Student: The target is Prp, a ribosomal processing cysteine protease from Lactobacillaceae. The site mixes nonpolar helical surface with polar side chains and charged loops. How can a 68-residue minibinder cover the greasy parts while giving polar groups a substitute for the water they lose?

Target sequence: MIKVTIKLNSKTGVEQFKMIGHADSGPYGQDIVCAAASVLAINTINSVEQIVGVKPETSEDSENGGLLTAKFSSDHSRDQLLQMQAILRSFVIGMNDVANNYSQFIKVNIQE

Starting binder: SENEEMKKEIEKLAIEVIEKAEKSENGKLPRALGKIILNNVRIAPDLTRRQLEMLKKASEIMLAYLDQ

Tutor: Each mutant probes that problem and is compared with the baseline, the best design up to that point. All structures and binding outcomes here come from computation, not measurement.

Student: Does the Q68T mutant hold onto the target as well as the starting design?

Tutor: Yes, it is predicted to hold about as well. The binder's last residue rests against target Tyr28 as either glutamine or threonine, so that contact seems not to need the longer side chain. Binder Lys57 also gains a contact with target Asp24, without evident benefit. Gln68 stays.

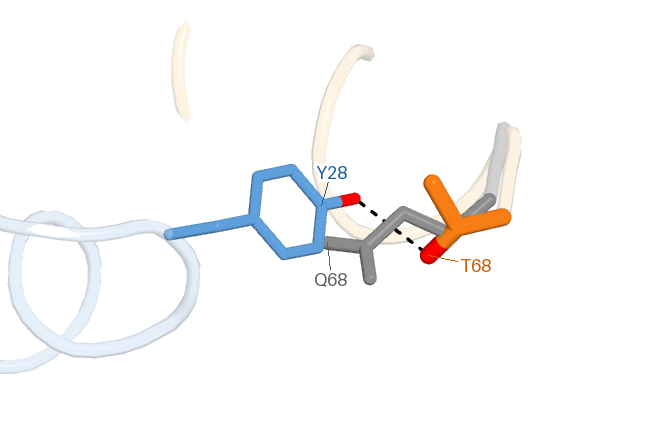
Q68T beside target Tyr28, with the old side chain in gray, the new one in orange and target residues in blue. Only one of the repeated predictions is pictured each time, with dashes for its possible hydrogen bonds; the discussion ignores those that don't recur across predictions.

Student: What does N40T do to affinity?

Tutor: Predicted affinity decreases. Asn40, in binder helix 2, hydrogen-bonds to target Asn43 and Asn46. Threonine only grazes target Ile42 and Asn46, and binder Ala44 loses its contact with that same asparagine. An amide can donate and accept hydrogen bonds, and threonine's hydroxyl probably lacks the reach to replace it. Asn40 is kept.

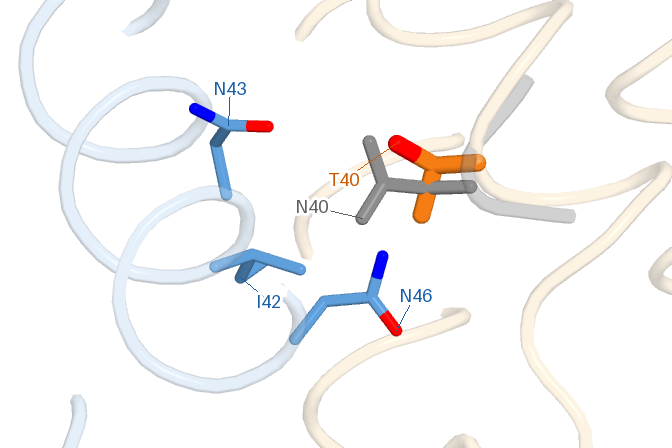
N40T with target Ile42, Asn43 and Asn46.

Student: Is A58V expected to enhance or reduce affinity?

Tutor: It is expected to reduce it sharply. Ala58, in binder helix 3, sits against target Ala35. With valine there is no reliable bound arrangement, so its contacts are unknown. A side chain that branches right beside the backbone may be hard to accommodate here. The baseline is unchanged.

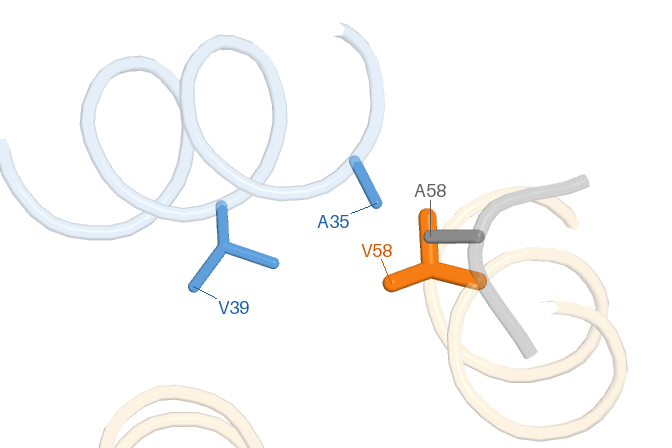
A58V with target Ala35 and Val39.

Student: What's the binding verdict on I43N?

Tutor: Favorable, with stronger predicted binding. Position 43 in binder helix 2 only brushes target Gln50 before and after, but nearby binder Pro45 gains a contact with target Glu49. The benefit may come from a small adjustment of the adjoining loop, since the residue's own contacts do not explain it. I43N enters the baseline.

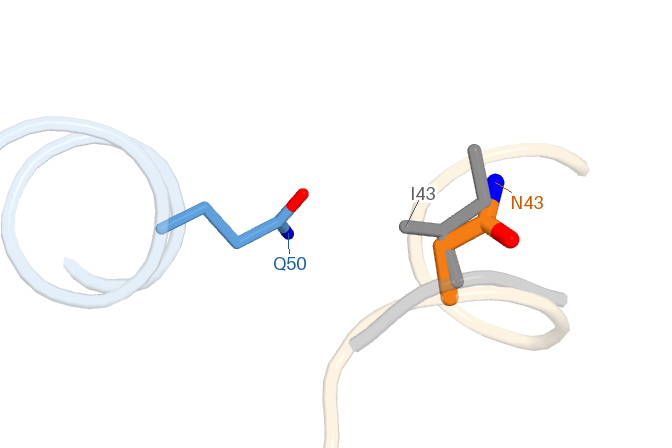
I43N beside target Gln50.

Student: Is P30I an upgrade over that new baseline?

Tutor: No, it is predicted to be a sideways move. Proline and isoleucine both give binder helix 2 a nonpolar surface against target Ile32, which may make them interchangeable here. Binder Leu33 loses its contact with target Val39 at no clear net cost. Pro30 remains.

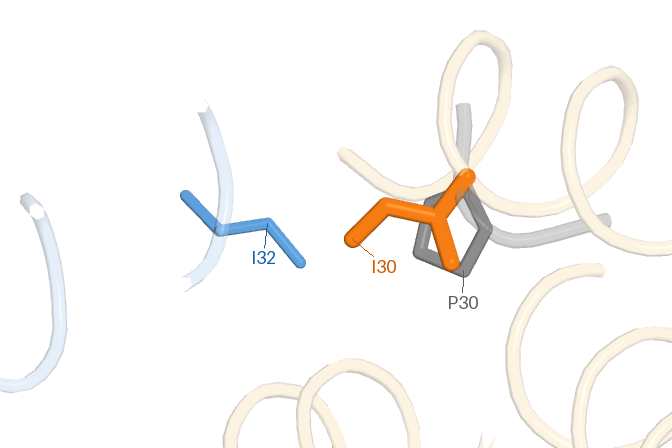
P30I beside target Ile32.

Student: Does binding go down after D46K?

Tutor: Yes, predicted binding goes down. Asp46, in a binder loop, forms a salt bridge with target Lys55 but also lies near the negative charge of target Glu49. Lysine scarcely engages either, and binder Arg50 loses a hydrogen bond to target Ser62. Reversing the charge probably trades one repulsion for another while giving up the salt bridge. The mutation is dropped.

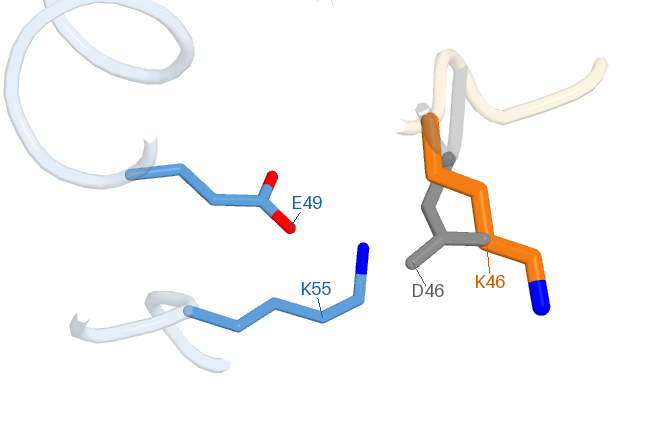
D46K with target Glu49 and Lys55.

Student: Does the A58D mutant hold on as well as the baseline?

Tutor: Yes, and it is predicted to hold even better. Aspartate keeps alanine's contact with target Ala35, reaches target Val39 and hydrogen-bonds to target Ser38. Two contacts disappear: binder Arg50 with target Ser62, and binder Met54 with target Ser38. Giving the serine hydroxyl a partner in largely nonpolar surroundings plausibly outweighs those losses. A58D joins I43N in the baseline.

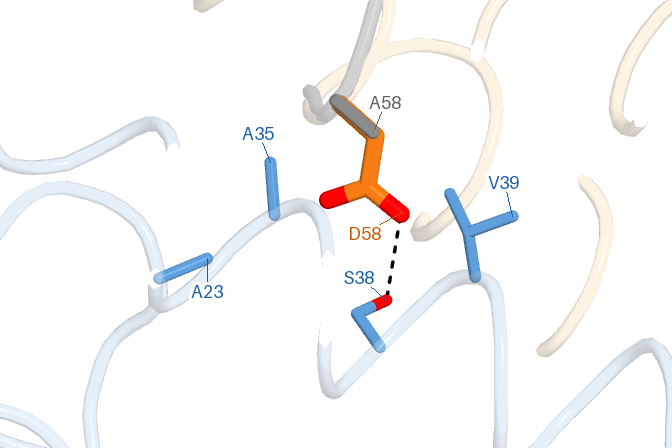
A58D with target Ala23, Ala35, Ser38 and Val39.

Student: How does P30W affect affinity?

Tutor: Computed affinity falls steeply. Tryptophan keeps the contact with target Ile32 and adds target Ala36, while binder Ile61 and Met62 gain contacts too. However, binder Leu29 leaves target Ile32, binder Asp46 loses its salt bridge to target Lys55, and binder Arg50 loses its hydrogen bond to the backbone of target Leu67. The bulky ring may shift the whole binder in a way that isoleucine does not. Pro30 is retained.

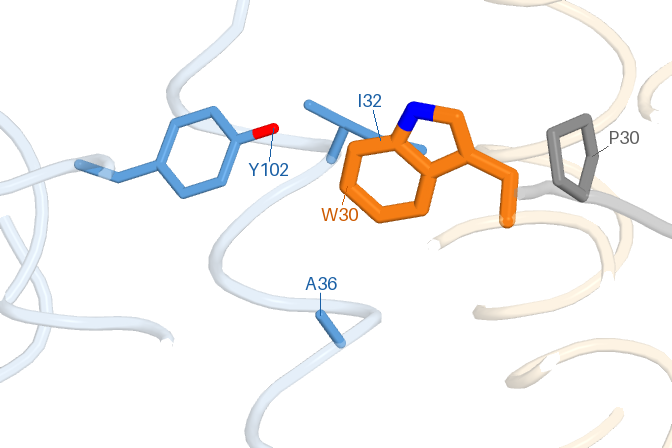
P30W with target Ile32, Ala36 and Tyr102.

Student: Should D58V be affinity-enhancing or affinity-reducing?

Tutor: It is expected to be strongly reducing. It removes the aspartate that touches target Ala35 and Val39 and bonds to target Ser38, and valine again leaves the binder without a trustworthy placement. Since both alanine and aspartate fit, the likely trouble is valine's branched shape more than its size. Asp58 stays.

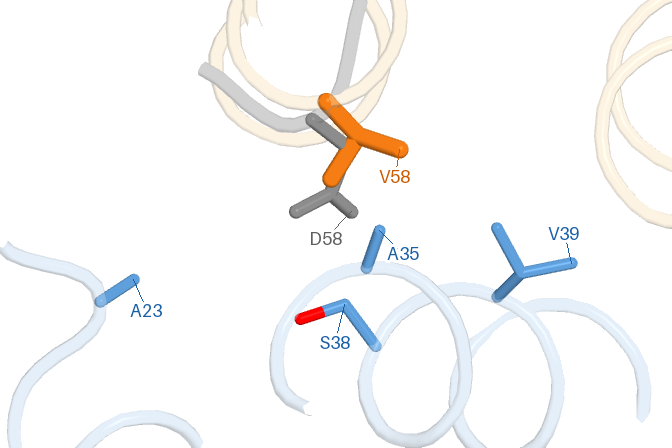
D58V with target Ala23, Ala35, Ser38 and Val39.

Student: What's the verdict on K57E?

Tutor: Indifferent, with no real change in predicted binding. In this baseline, Lys57 of binder helix 3 has no consistent partner on the target, whereas glutamate hydrogen-bonds to target His22. The new bond may do little more than replace bonds to water. Lys57 is kept.

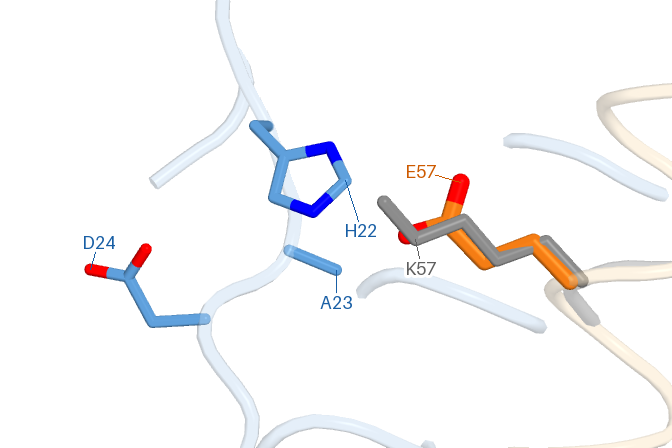
K57E with target His22, Ala23 and Asp24.

Student: Does I61T improve on the baseline?

Tutor: No, the prediction puts them about level. Ile61, in binder helix 3, lies against target Asp31 and Ala35. The smaller, more polar threonine keeps only the first contact, and binder Met54 loses touch with target Leu67. These losses apparently cost little, and the contacts alone do not say why. Ile61 remains.

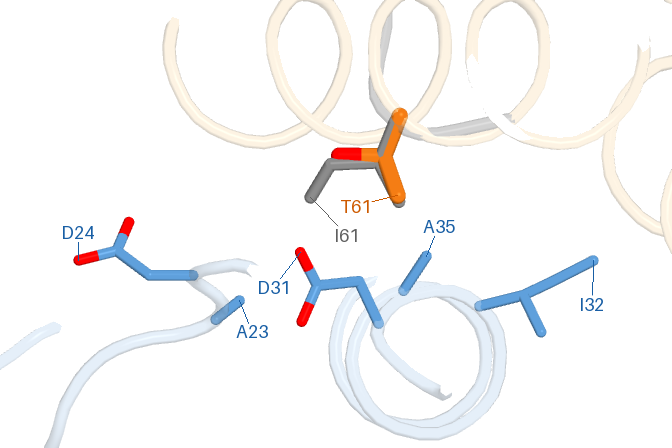
I61T with target Ala23, Asp24, Asp31, Ile32 and Ala35.

Student: After D46S, does binding weaken?

Tutor: No, modelled binding strengthens instead. Serine gives up the salt bridge but hydrogen-bonds to both target Glu49 and Lys55. A neutral hydroxyl can donate to the carboxylate and accept from the amine, whereas aspartate and lysine each share a charge with one of the pair. That could explain why serine fares best of the three. D46S is carried forward with I43N and A58D.

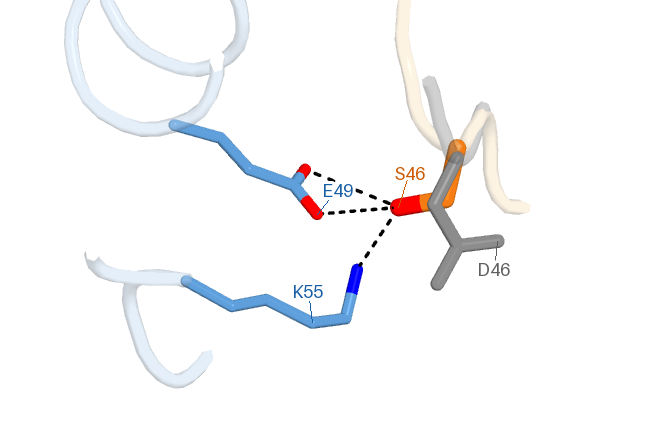
D46S with target Glu49 and Lys55.

Student: Does the binder hold on as well with Q51S?

Tutor: No, it is predicted to hold on far less well. Position 51 in binder helix 3 touches target Ile42 as either glutamine or serine, so the contacts do not account for so large a drop. Glutamine's longer chain may cover more of the target, but that is conjecture. Gln51 stays.

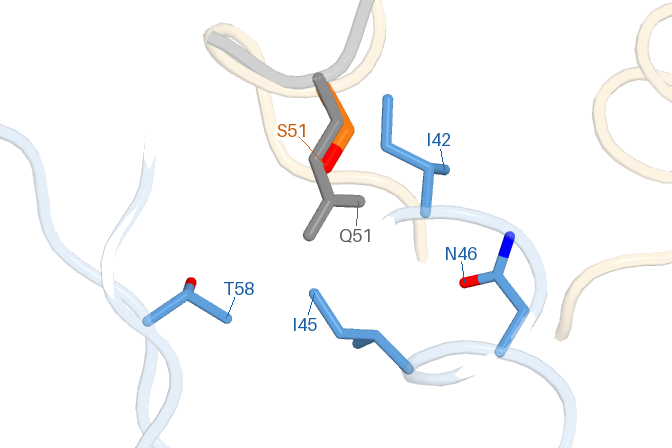
Q51S with target Ile42, Ile45, Asn46 and Thr58.

Student: What is the effect of Y65F on affinity?

Tutor: There is no discernible effect on computed affinity. Both aromatic rings, carried on binder helix 3, lie against target Gly29 and Ile32. This suggests that tyrosine's hydroxyl adds little to the contact made by the ring. The baseline keeps Tyr65.

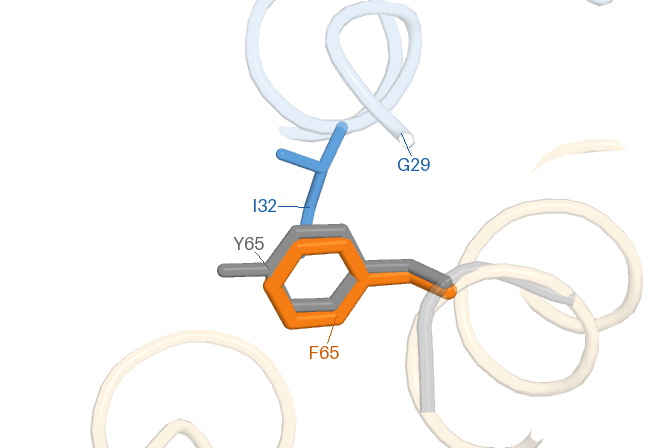
Y65F with target Gly29 and Ile32.

Student: Is P45K expected to raise or lower affinity?

Tutor: It is expected to do neither. In the binder loop, lysine touches target Glu49 and Gln50 just as proline does. A positive charge might seem useful near a glutamate, but no salt bridge appears, perhaps because the flexible tip stays in water. Pro45 is retained.

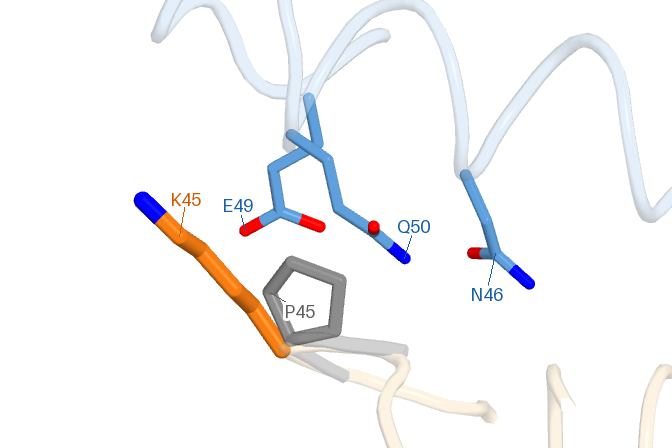
P45K with target Asn46, Glu49 and Gln50.

Student: What's the binding verdict for I36Y?

Tutor: Unfavorable, with weaker predicted binding. Ile36, in binder helix 2, fits against target Val39 and Asn43, while tyrosine makes only glancing contact with them despite being larger. Its long, flat ring probably cannot settle where the compact aliphatic side chain does. Ile36 stays.

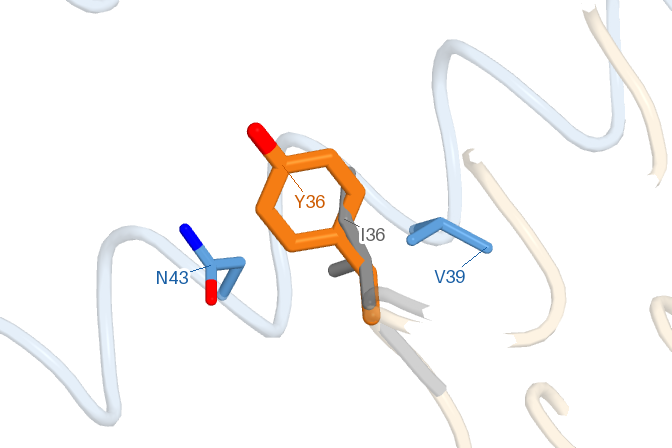
I36Y with target Val39 and Asn43.

Student: Is M54G an upgrade over the baseline?

Tutor: No, it is a predicted downgrade. Met54 reaches from binder helix 3 to target Ile42, Leu67 and Leu68, whereas glycine merely skims target Ser38. Binder Arg50 also loses its hydrogen bonds to the backbone of target Gly66 and Leu67. Removing the side chain likely uncovers the nonpolar patch, and glycine may loosen the helix that positions Arg50. Met54 is kept.

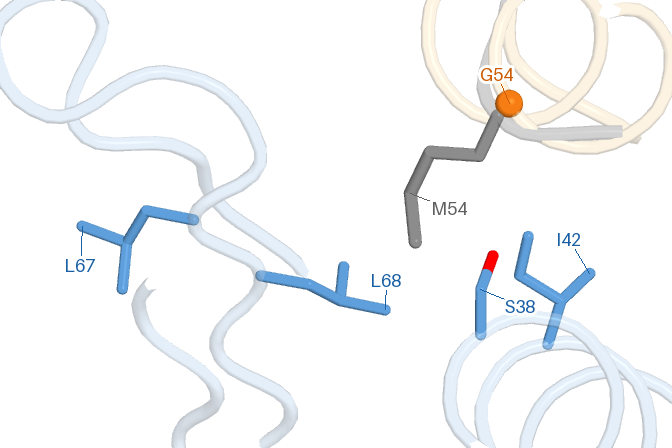
M54G with target Ser38, Ile42, Leu67 and Leu68.

Student: Which design comes out best overall?

Tutor: The one carrying I43N+D46S+A58D. It is predicted to bind far better than the starting design, and its interface is modelled with confidence.

Final binder: SENEEMKKEIEKLAIEVIEKAEKSENGKLPRALGKIILNNVRNAPSLTRRQLEMLKKDSEIMLAYLDQ

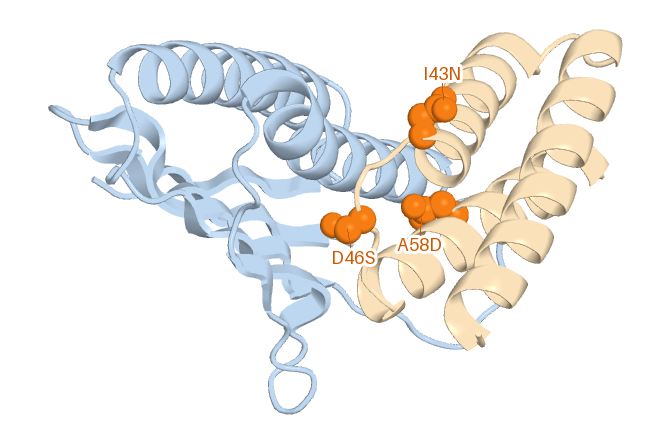
The whole final complex, with the target in pale blue, the binder in pale orange and the side chains that differ from the start as orange spheres.

Student: So what does this target want from a binder?

Tutor: The predictions favor close nonpolar cover along the target helix that runs through Ile32, Ala35, Ala36, Val39 and Ile42. Binder helix 2 supplies Leu29, Pro30, Leu33, Ile36 and Ile37, and helix 3 supplies Met54, Leu55, Ile61, Met62 and Tyr65, though several of these are never varied. The mutants support a compact aliphatic residue at binder position 36, a long nonpolar one at 54 and, for less clear reasons, glutamine at 51.

They also favor well-matched polar partners. These are an amide at binder position 40 for target Asn43 and Asn46, aspartate at 58 for target Ser38, and a neutral hydroxyl at 46 between target Glu49 and Lys55. Binder Arg50 bonds to the target backbone at Gly66 and Leu67, and asparagine is preferred to isoleucine at binder position 43, perhaps indirectly.

The substitutions tried at binder positions 45, 57, 61, 65 and 68 make little predicted difference. The models count against threonine at 40, lysine at 46, tyrosine at 36 and glycine at 54, and most heavily against valine at 58, tryptophan at 30 and serine at 51.